Antibody Fv design against a Herpetosiphon alpha-L-arabinofuranosidase C-terminal domain-containing protein

Target sequence, possibly a single domain of the protein: MANVTVQPNDARRNSNGLNATDGGTAVSSSDTYFIPNNGRVVLLVTSTPGCTVTVQTPNSVDGLAVTDLTASVGATKQHVIGPFPTTVYNQADGTIQVTFSAAATLYAVRV

Starting Fv: VH: EVKLVESGGGLVQPGGSLSLSCAASGFTFSDYLMTWVRQPPGKALEWLALINILEFGETTEYSASVKGRFTISRDNSQSILYLQMNALRAEDSATYYCTRVERSYLYFDYWGQGTTLTVSS VL: DIQMTQSPASLSVSVGETVTITCRATKNVLRFLAWYQQKQGRSPQLLVYAANKLADGVPSRFSGSGSGTQFSLRINSLQSEDFGNYYCQHTLQYPFTFGGGTKLEIK

Here is the predicted structure of the unmutated complex.
Amino acid sequence: MANVTVQPNDARRNSNGLNATDGGTAVSSSDTYFIPNNGRVVLLVTSTPGCTVTVQTPNSVDGLAVTDLTASVGATKQHVIGPFPTTVYNQADGTIQVTFSAAATLYAVRV
Amino acid sequence: EVKLVESGGGLVQPGGSLSLSCAASGFTFSDYLMTWVRQPPGKALEWLALINILEFGETTEYSASVKGRFTISRDNSQSILYLQMNALRAEDSATYYCTRVERSYLYFDYWGQGTTLTVSS
Amino acid sequence: DIQMTQSPASLSVSVGETVTITCRATKNVLRFLAWYQQKQGRSPQLLVYAANKLADGVPSRFSGSGSGTQFSLRINSLQSEDFGNYYCQHTLQYPFTFGGGTKLEIK
Repeated sequence: MANVTVQPNDARRNSNGLNATDGGTAVSSSDTYFIPNNGRVVLLVTSTPGCTVTVQTPNSVDGLAVTDLTASVGATKQHVIGPFPTTVYNQADGTIQVTFSAAATLYAVRV
Repeated sequence: EVKLVESGGGLVQPGGSLSLSCAASGFTFSDYLMTWVRQPPGKALEWLALINILEFGETTEYSASVKGRFTISRDNSQSILYLQMNALRAEDSATYYCTRVERSYLYFDYWGQGTTLTVSS
Repeated sequence: DIQMTQSPASLSVSVGETVTITCRATKNVLRFLAWYQQKQGRSPQLLVYAANKLADGVPSRFSGSGSGTQFSLRINSLQSEDFGNYYCQHTLQYPFTFGGGTKLEIK
């Protein structure tokens, strides 16, 4: 039951790009994850058992609550989720809040 | 009280078939991934097969040692896990354990007492 | 496939000693690692999950540590009921392989 900050990895035009296979973070369904977001962040999520990824939508649009984003990552699959417009998804501190329903590996990329 | 009880072990000739079952009680069976693990006499544990929950299509996974010969399945209405074993070999002789899988880190939190298979002439 | 190598394969120790068992993975398994205890003639029982979290009812003399490719199980002040076999297992990806085991015997 912890709040965990995960820094995105900057996608740059260097010689080899990002190695998402080795750079992942093991995520727990008991913790909540916060990723700094400038509107150009995507999440690479792999889940051996399959999991539901939830991204909070703390902001209203025209006084109406926005339903949280949910994405189902199939067992043994990798999904790319995002990007996340800041006006809808950002917490007051400039992060997006993400939870996972089961075991998964998270790799955040800022493009 | 979580309880897993394997049955169906016995003596089989090489090339034969046998079906194991595992009766589950004390928890909501359909909410858990289930798996089979075996242990030859005096040897290490070997993971064999896993079946997912319905939300993720009850997909199955097998170790290379049994893929194509063994079939894992589940009956959620009766809370029973199955292992159909075909083309049995002497090296399949072992104690077979039914075990429950916790999704957060995929650890095996409850184990049955085991049922023993012997494959010999 | 990810292979798990345990050491030592066997260990002869006295009650009251401190024991460390190690487990190596051929690939980064992050924290997807568990330890099981199997007493003679019994089913395995979960001791540690997520590399360092004790299962319910496990005495505090047991502790797990490590991440990535190198893991340890430590037993402080070994008791007579602790003798038996110990297995590590990764669950990062299929197949979920076990280590070869460590037999802990009374000296």

The site was a patch of strands and loops rich in small residues, mainly target Ala26 to Ser29, Thr48 to Cys51, Thr76, and Ala102 to Thr105. Antibody residues are marked HC (heavy chain) or LC (light chain), unmarked residues belong to the target, and numbering is sequential along each chain. All structures were modelled, and the effects on binding were predicted from them rather than measured. Each step mutated the template, meaning the best design up to that point.

Step 1 was HC F56Y + L106F. HC Phe56, in CDR-H2, lay against Gly50 and Cys51, while HC Leu106, in CDR-H3, covered Thr48 and Pro49. The variant scored far below the template. It could not be placed reliably on the target, so its contacts were unknown. Both side chains grew, and the added bulk may have crowded this target loop.

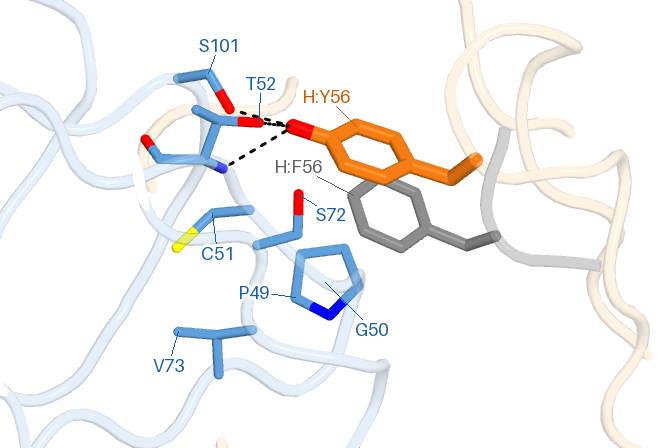
HC F56Y near target Pro49 to Thr52, with the old side chain in gray, the new one in orange and target residues in blue. Only one of the repeated predictions is pictured each time, with dashes for its possible hydrogen bonds; the text counts only contacts that most of the models share.

Step 2, HC L106H + LC F96Y, changed two residues that met Thr48, with the leucine also touching Pro49. The calculation strongly disfavored it. No dependable pose emerged. Each mutation put a polar group into a hydrophobic contact, which can be costly when the group finds no hydrogen-bond partner.

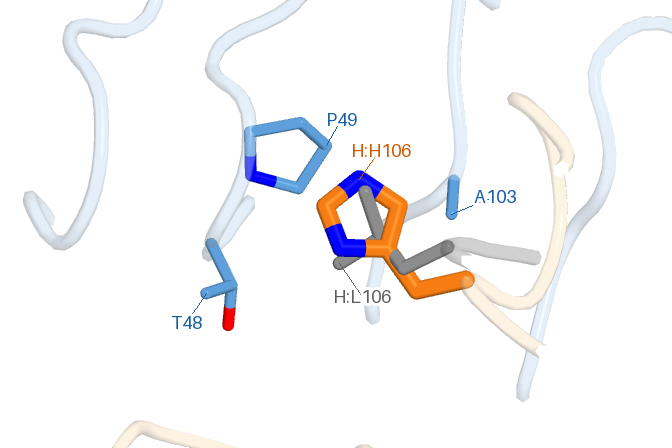
HC L106H beside target Thr48, Pro49 and Ala103.

In step 3 the mutations were LC L30S + L92V. LC Leu30, in CDR-L1, rested on Ala26 and Thr105, and the backbone of LC Leu92, in CDR-L3, hydrogen-bonded to Thr48. This pair scored below the template. Valine kept the backbone bond, but serine only grazed Ala26, so lost packing at LC position 30 was the likelier cause.

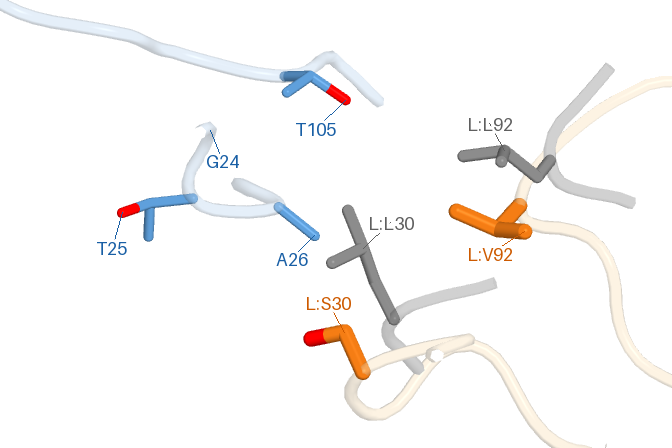
LC L30S + L92V with target Gly24, Thr25, Ala26 and Thr105.

Step 4 introduced HC F56T + L106D, replacing the ring on Gly50 and Cys51 and the leucine on Thr48 and Pro49. It was heavily disfavored. The model gave no trustworthy arrangement of the complex. Threonine offers much less surface than phenylalanine, and a carboxylate probably suited the nonpolar proline ring poorly.

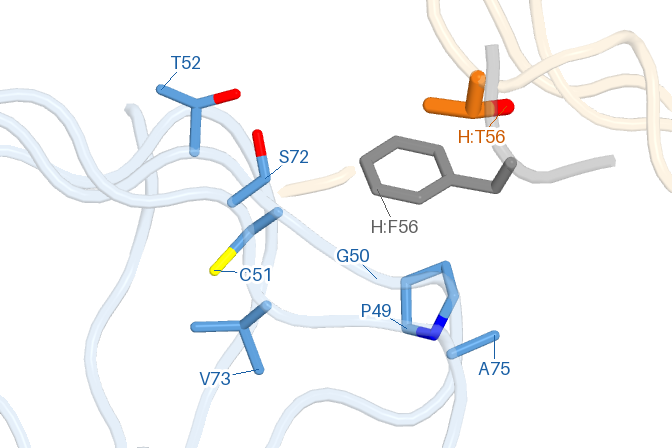
HC F56T among target Pro49 to Thr52, Ser72, Val73 and Ala75.

Step 5 altered neighbors in CDR-H3 with HC R103G + S104R. HC Arg103 had leaned on Ala102 and shared a backbone-to-backbone hydrogen bond with Ala103, while HC Ser104 had bonded to Ser29. The result scored far below the template. Glycine retained the backbone bond but lost the Ala102 contact, and the new arginine merely brushed Val27 to Ser30 and Ala103. Losing both the packing and the Ser29 bond, perhaps with a looser loop, could account for the drop.

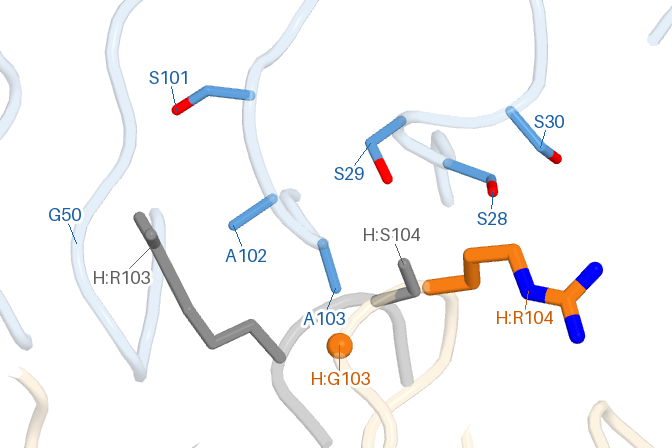
HC R103G + S104R with target Ser28 to Ser30 and Ser101 to Ala103.

HC F56D + L106G made up step 6, again changing the two side chains that spanned Thr48 to Cys51. The calculation disfavored it by a wide margin. Its position on the target was uncertain, but a short acid and a glycine would presumably have left that stretch with little hydrophobic cover.

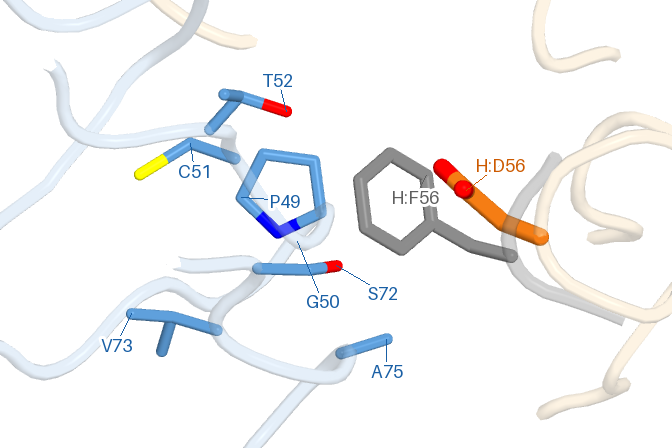
HC F56D, laid onto the template's pose, near target Pro49 to Thr52, Ser72, Val73 and Ala75.

Step 7 was LC F32S + Y94N. LC Phe32 had contacted Ala26 and Ala103, and LC Tyr94 had contacted Thr48 and Thr76. The variant scored below the template. Neither new residue held a lasting contact, probably because both were too short. HC Arg103 gained a bond to the Gly50 backbone and HC Tyr105 reached Ser30, but these apparently did not make up for the missing rings.

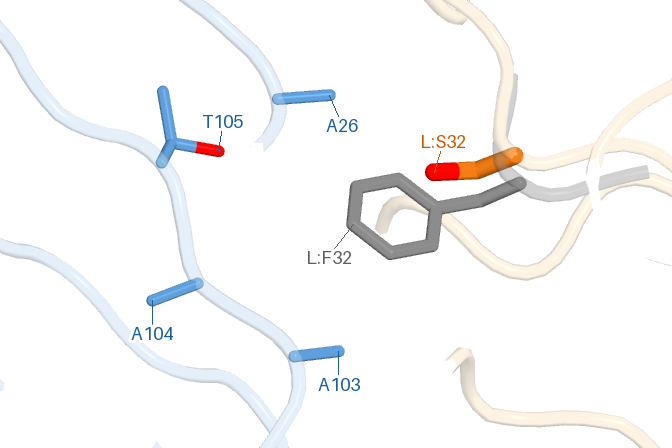
LC F32S facing target Ala26 and Ala103 to Thr105.

Step 8, HC R103I + LC F96S, replaced the arginine at Ala102 and Ala103 and the phenylalanine against Thr48. It was disfavored by the calculation. Isoleucine preserved both the packing and the backbone bond, whereas serine lost touch with the target. That pointed toward the missing Thr48 contact, although the mutations were not tested separately.

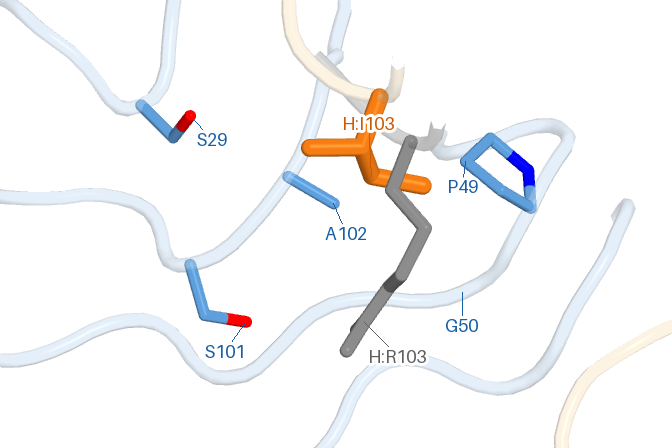
HC R103I with target Ser29, Pro49, Gly50, Ser101 and Ala102.

Step 9 combined HC R103K + LC R31K. The HC arginine touched Ala102 and bonded to Ala103, while the LC arginine had no persistent partner. The pair scored above the template and replaced it. HC Lys103 kept the same contacts, and LC Lys31 lightly touched Ala26. Lysine retains the charge with a smaller end group, which may have fitted more easily, but the contacts did not clearly explain the gain.

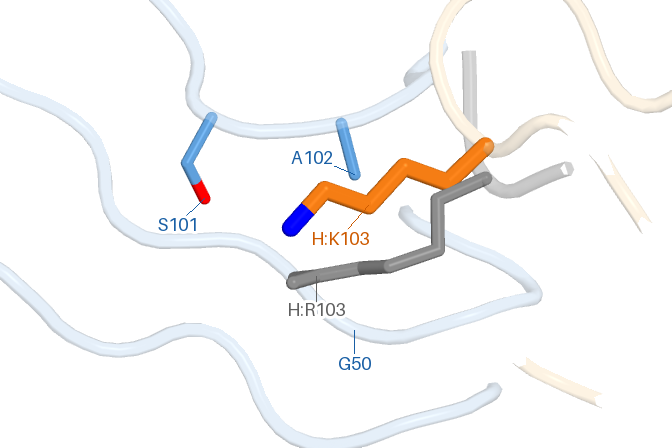
HC R103K next to target Gly50, Ser101 and Ala102.

Step 10 applied HC D31N + LC Q93D to the new template. HC Asp31, in CDR-H1, made no stable contact, and LC Gln93 just reached Thr48. The calculation disfavored the change. Both positions behaved much as before, and HC Lys103 even gained a bond to the Ser101 backbone, so the contacts left the loss unexplained.

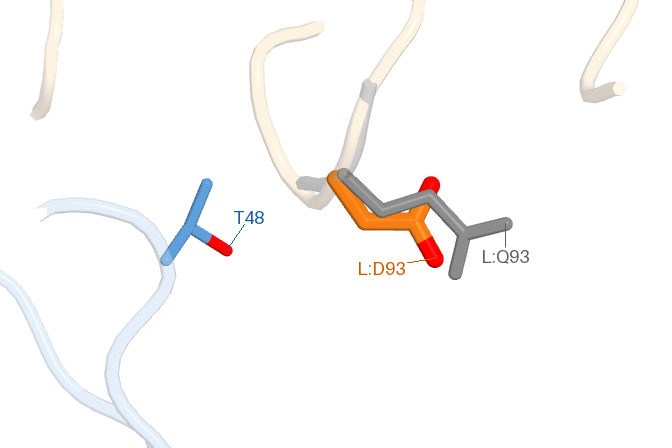
LC Q93D beside target Thr48.

In step 11, HC K103M + LC F32Y changed the lysine lying against Ala102 and the ring over Ala26 and Ala103. This design scored below the template. Methionine shifted to Pro49 while keeping its backbone bond. Tyrosine stayed on Ala26 but traded the Ala103 contact for hydrogen bonds to Thr105 and the Ala104 backbone, and the HC Ser104 backbone bonded to Ser28. The added bonds may not have repaid the altered packing and the cost of removing water from the hydroxyl.

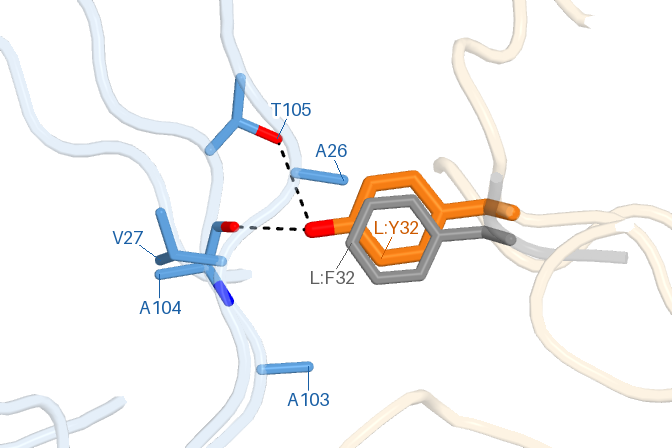
LC F32Y with target Ala26, Val27 and Ala103 to Thr105.

Step 12 was HC L106Y + LC N28G. In this template HC Leu106 sat against Pro49 and Ala103, and LC Asn28 skimmed Asp22. The variant was disfavored. Tyrosine kept the leucine's contacts, added Ala102 and bonded to the Ala103 backbone, and HC Ser104 picked up a bond to Ser29. Glycine lost Asp22. Strain from the larger ring or a more flexible CDR-L1 was possible, but the contacts alone did not account for the result.

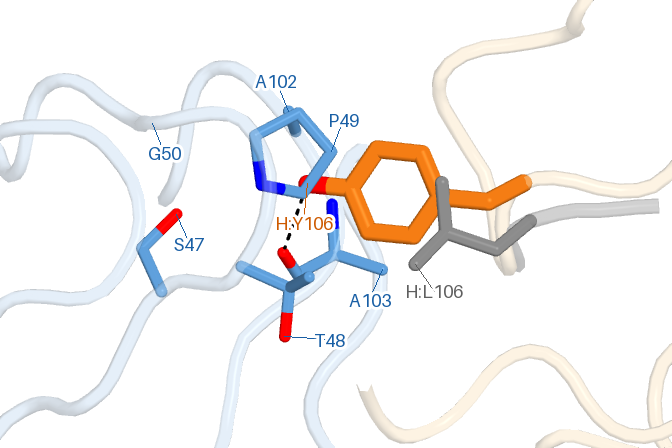
HC L106Y among target Ser47 to Gly50, Ala102 and Ala103.

Step 13, LC N52S + T91L, involved residues in CDR-L2 and CDR-L3 that had no regular contact with the target. The calculation favored it, and it became the template. Neither new residue engaged the target either, but HC Ser104 formed a backbone-to-backbone bond with Ser29 and HC Tyr105 extended its packing to Ser30. The effect was presumably indirect, perhaps through LC Leu91 supporting CDR-H3, though neither mutation could be credited alone.

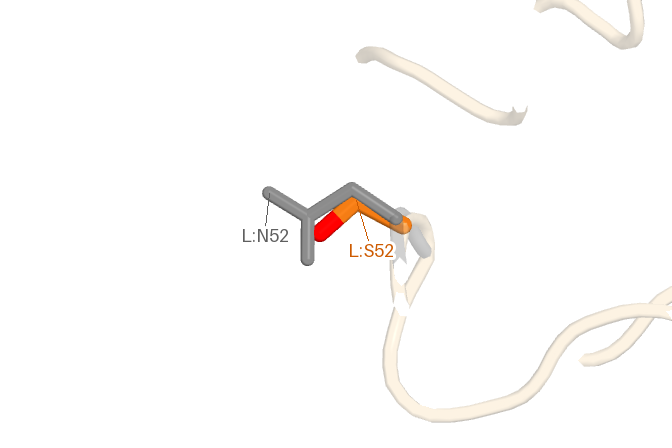
LC N52S, with no target residue near enough to be drawn.

Step 14 tried HC K103N + LC N28Q. The lysine still met Ala102 and Ala103, and LC Asn28 now bonded to the Asp22 backbone. The variant scored about level with the template, which was retained. HC Asn103 kept the lysine's contacts and added Pro49, while LC Gln28 preserved the Asp22 bond. A positive charge at HC position 103 therefore seemed dispensable.

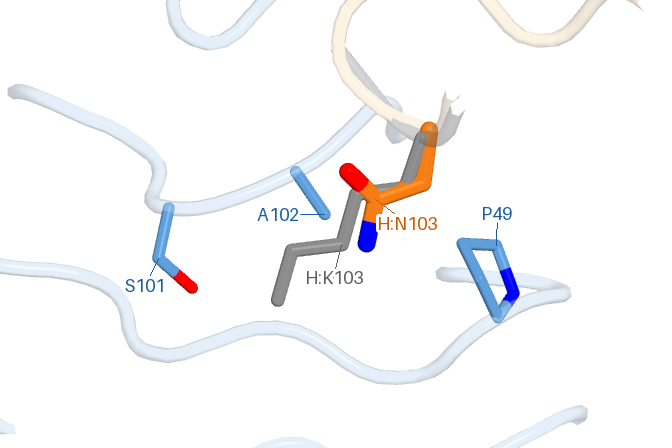
HC K103N near target Pro49, Ser101 and Ala102.

Step 15 paired HC K103R + Y105D, changing the lysine at Ala102 and the tyrosine across Ser28 and Ser30. The calculation showed no real preference, and the template stayed. Arginine added Pro49 to the existing contacts, while aspartate and the HC Ser104 backbone both bonded to Ser28. On this serine-rich loop, hydrogen bonding may have substituted for ring packing.

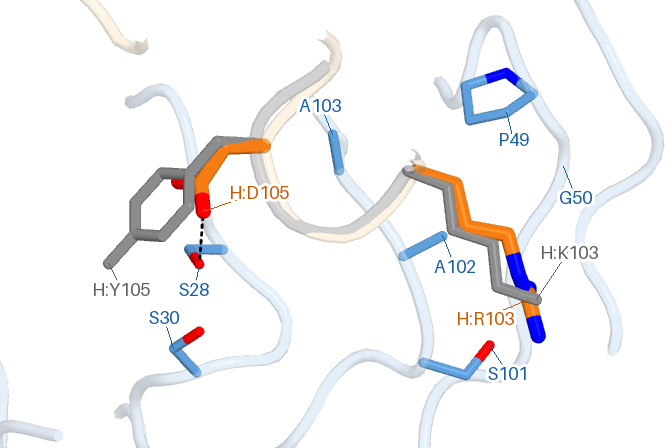
HC K103R + Y105D with target Ser28, Ser30, Pro49, Gly50 and Ser101 to Ala103.

Step 16 was HC T59S + Y105D. HC Thr59 had only a glancing contact with Ala75, and HC Tyr105 covered Ser28 and Ser30. The outcome was essentially unchanged, so neither mutation was carried forward. Serine still brushed Ala75, and the same bonds to Ser28 appeared, again suggesting that this loop accepted a polar partner.

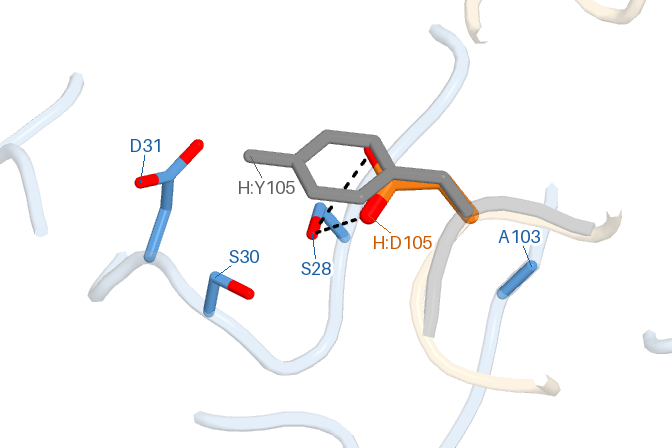
HC Y105D beside target Ser28, Ser30, Asp31 and Ala103.

The best design overall came from step 13 and carried HC R103K with LC R31K + N52S + T91L. It scored far above the starting Fv, and its interface was predicted with confidence.

Final Fv: VH: EVKLVESGGGLVQPGGSLSLSCAASGFTFSDYLMTWVRQPPGKALEWLALINILEFGETTEYSASVKGRFTISRDNSQSILYLQMNALRAEDSATYYCTRVEKSYLYFDYWGQGTTLTVSS VL: DIQMTQSPASLSVSVGETVTITCRATKNVLKFLAWYQQKQGRSPQLLVYAASKLADGVPSRFSGSGSGTQFSLRINSLQSEDFGNYYCQHLLQYPFTFGGGTKLEIK

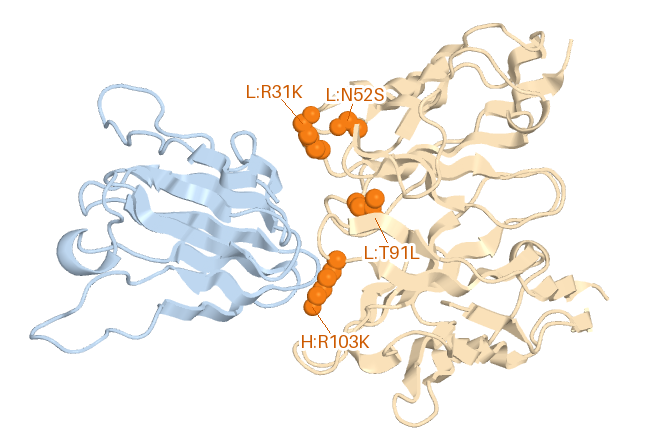
The final complex, with the target in pale blue, the Fv in pale orange and the side chains that differ from the start as orange spheres.

Taken together, the predictions favored hydrophobic and aromatic cover over this target's small residues. HC Leu33, HC Phe56, HC Leu106, LC Tyr94 and LC Phe96 surrounded Thr48 to Cys51, while LC Leu30 and LC Phe32 covered Ala26. Hydrogen bonds involving backbone atoms tied HC Asn52 to Pro49, HC Lys103 to Ala103, HC Ser104 to Ser29, LC Asn28 to Asp22 and LC Leu92 to Thr48. HC position 103 appeared to accept lysine, arginine or asparagine, all of which reached Ala102, and HC position 105 took tyrosine or aspartate.

Because every step changed two residues, these preferences remained inferences. The calculation disfavored designs that replaced HC Phe56 or HC Leu106, swapped the LC packing residues for small polar ones, or put glycine and arginine at HC positions 103 and 104. Extra hydrogen bonds did not guarantee better predicted binding. The favored designs kept the hydrophobic side chains in place and made conservative or indirect changes around them.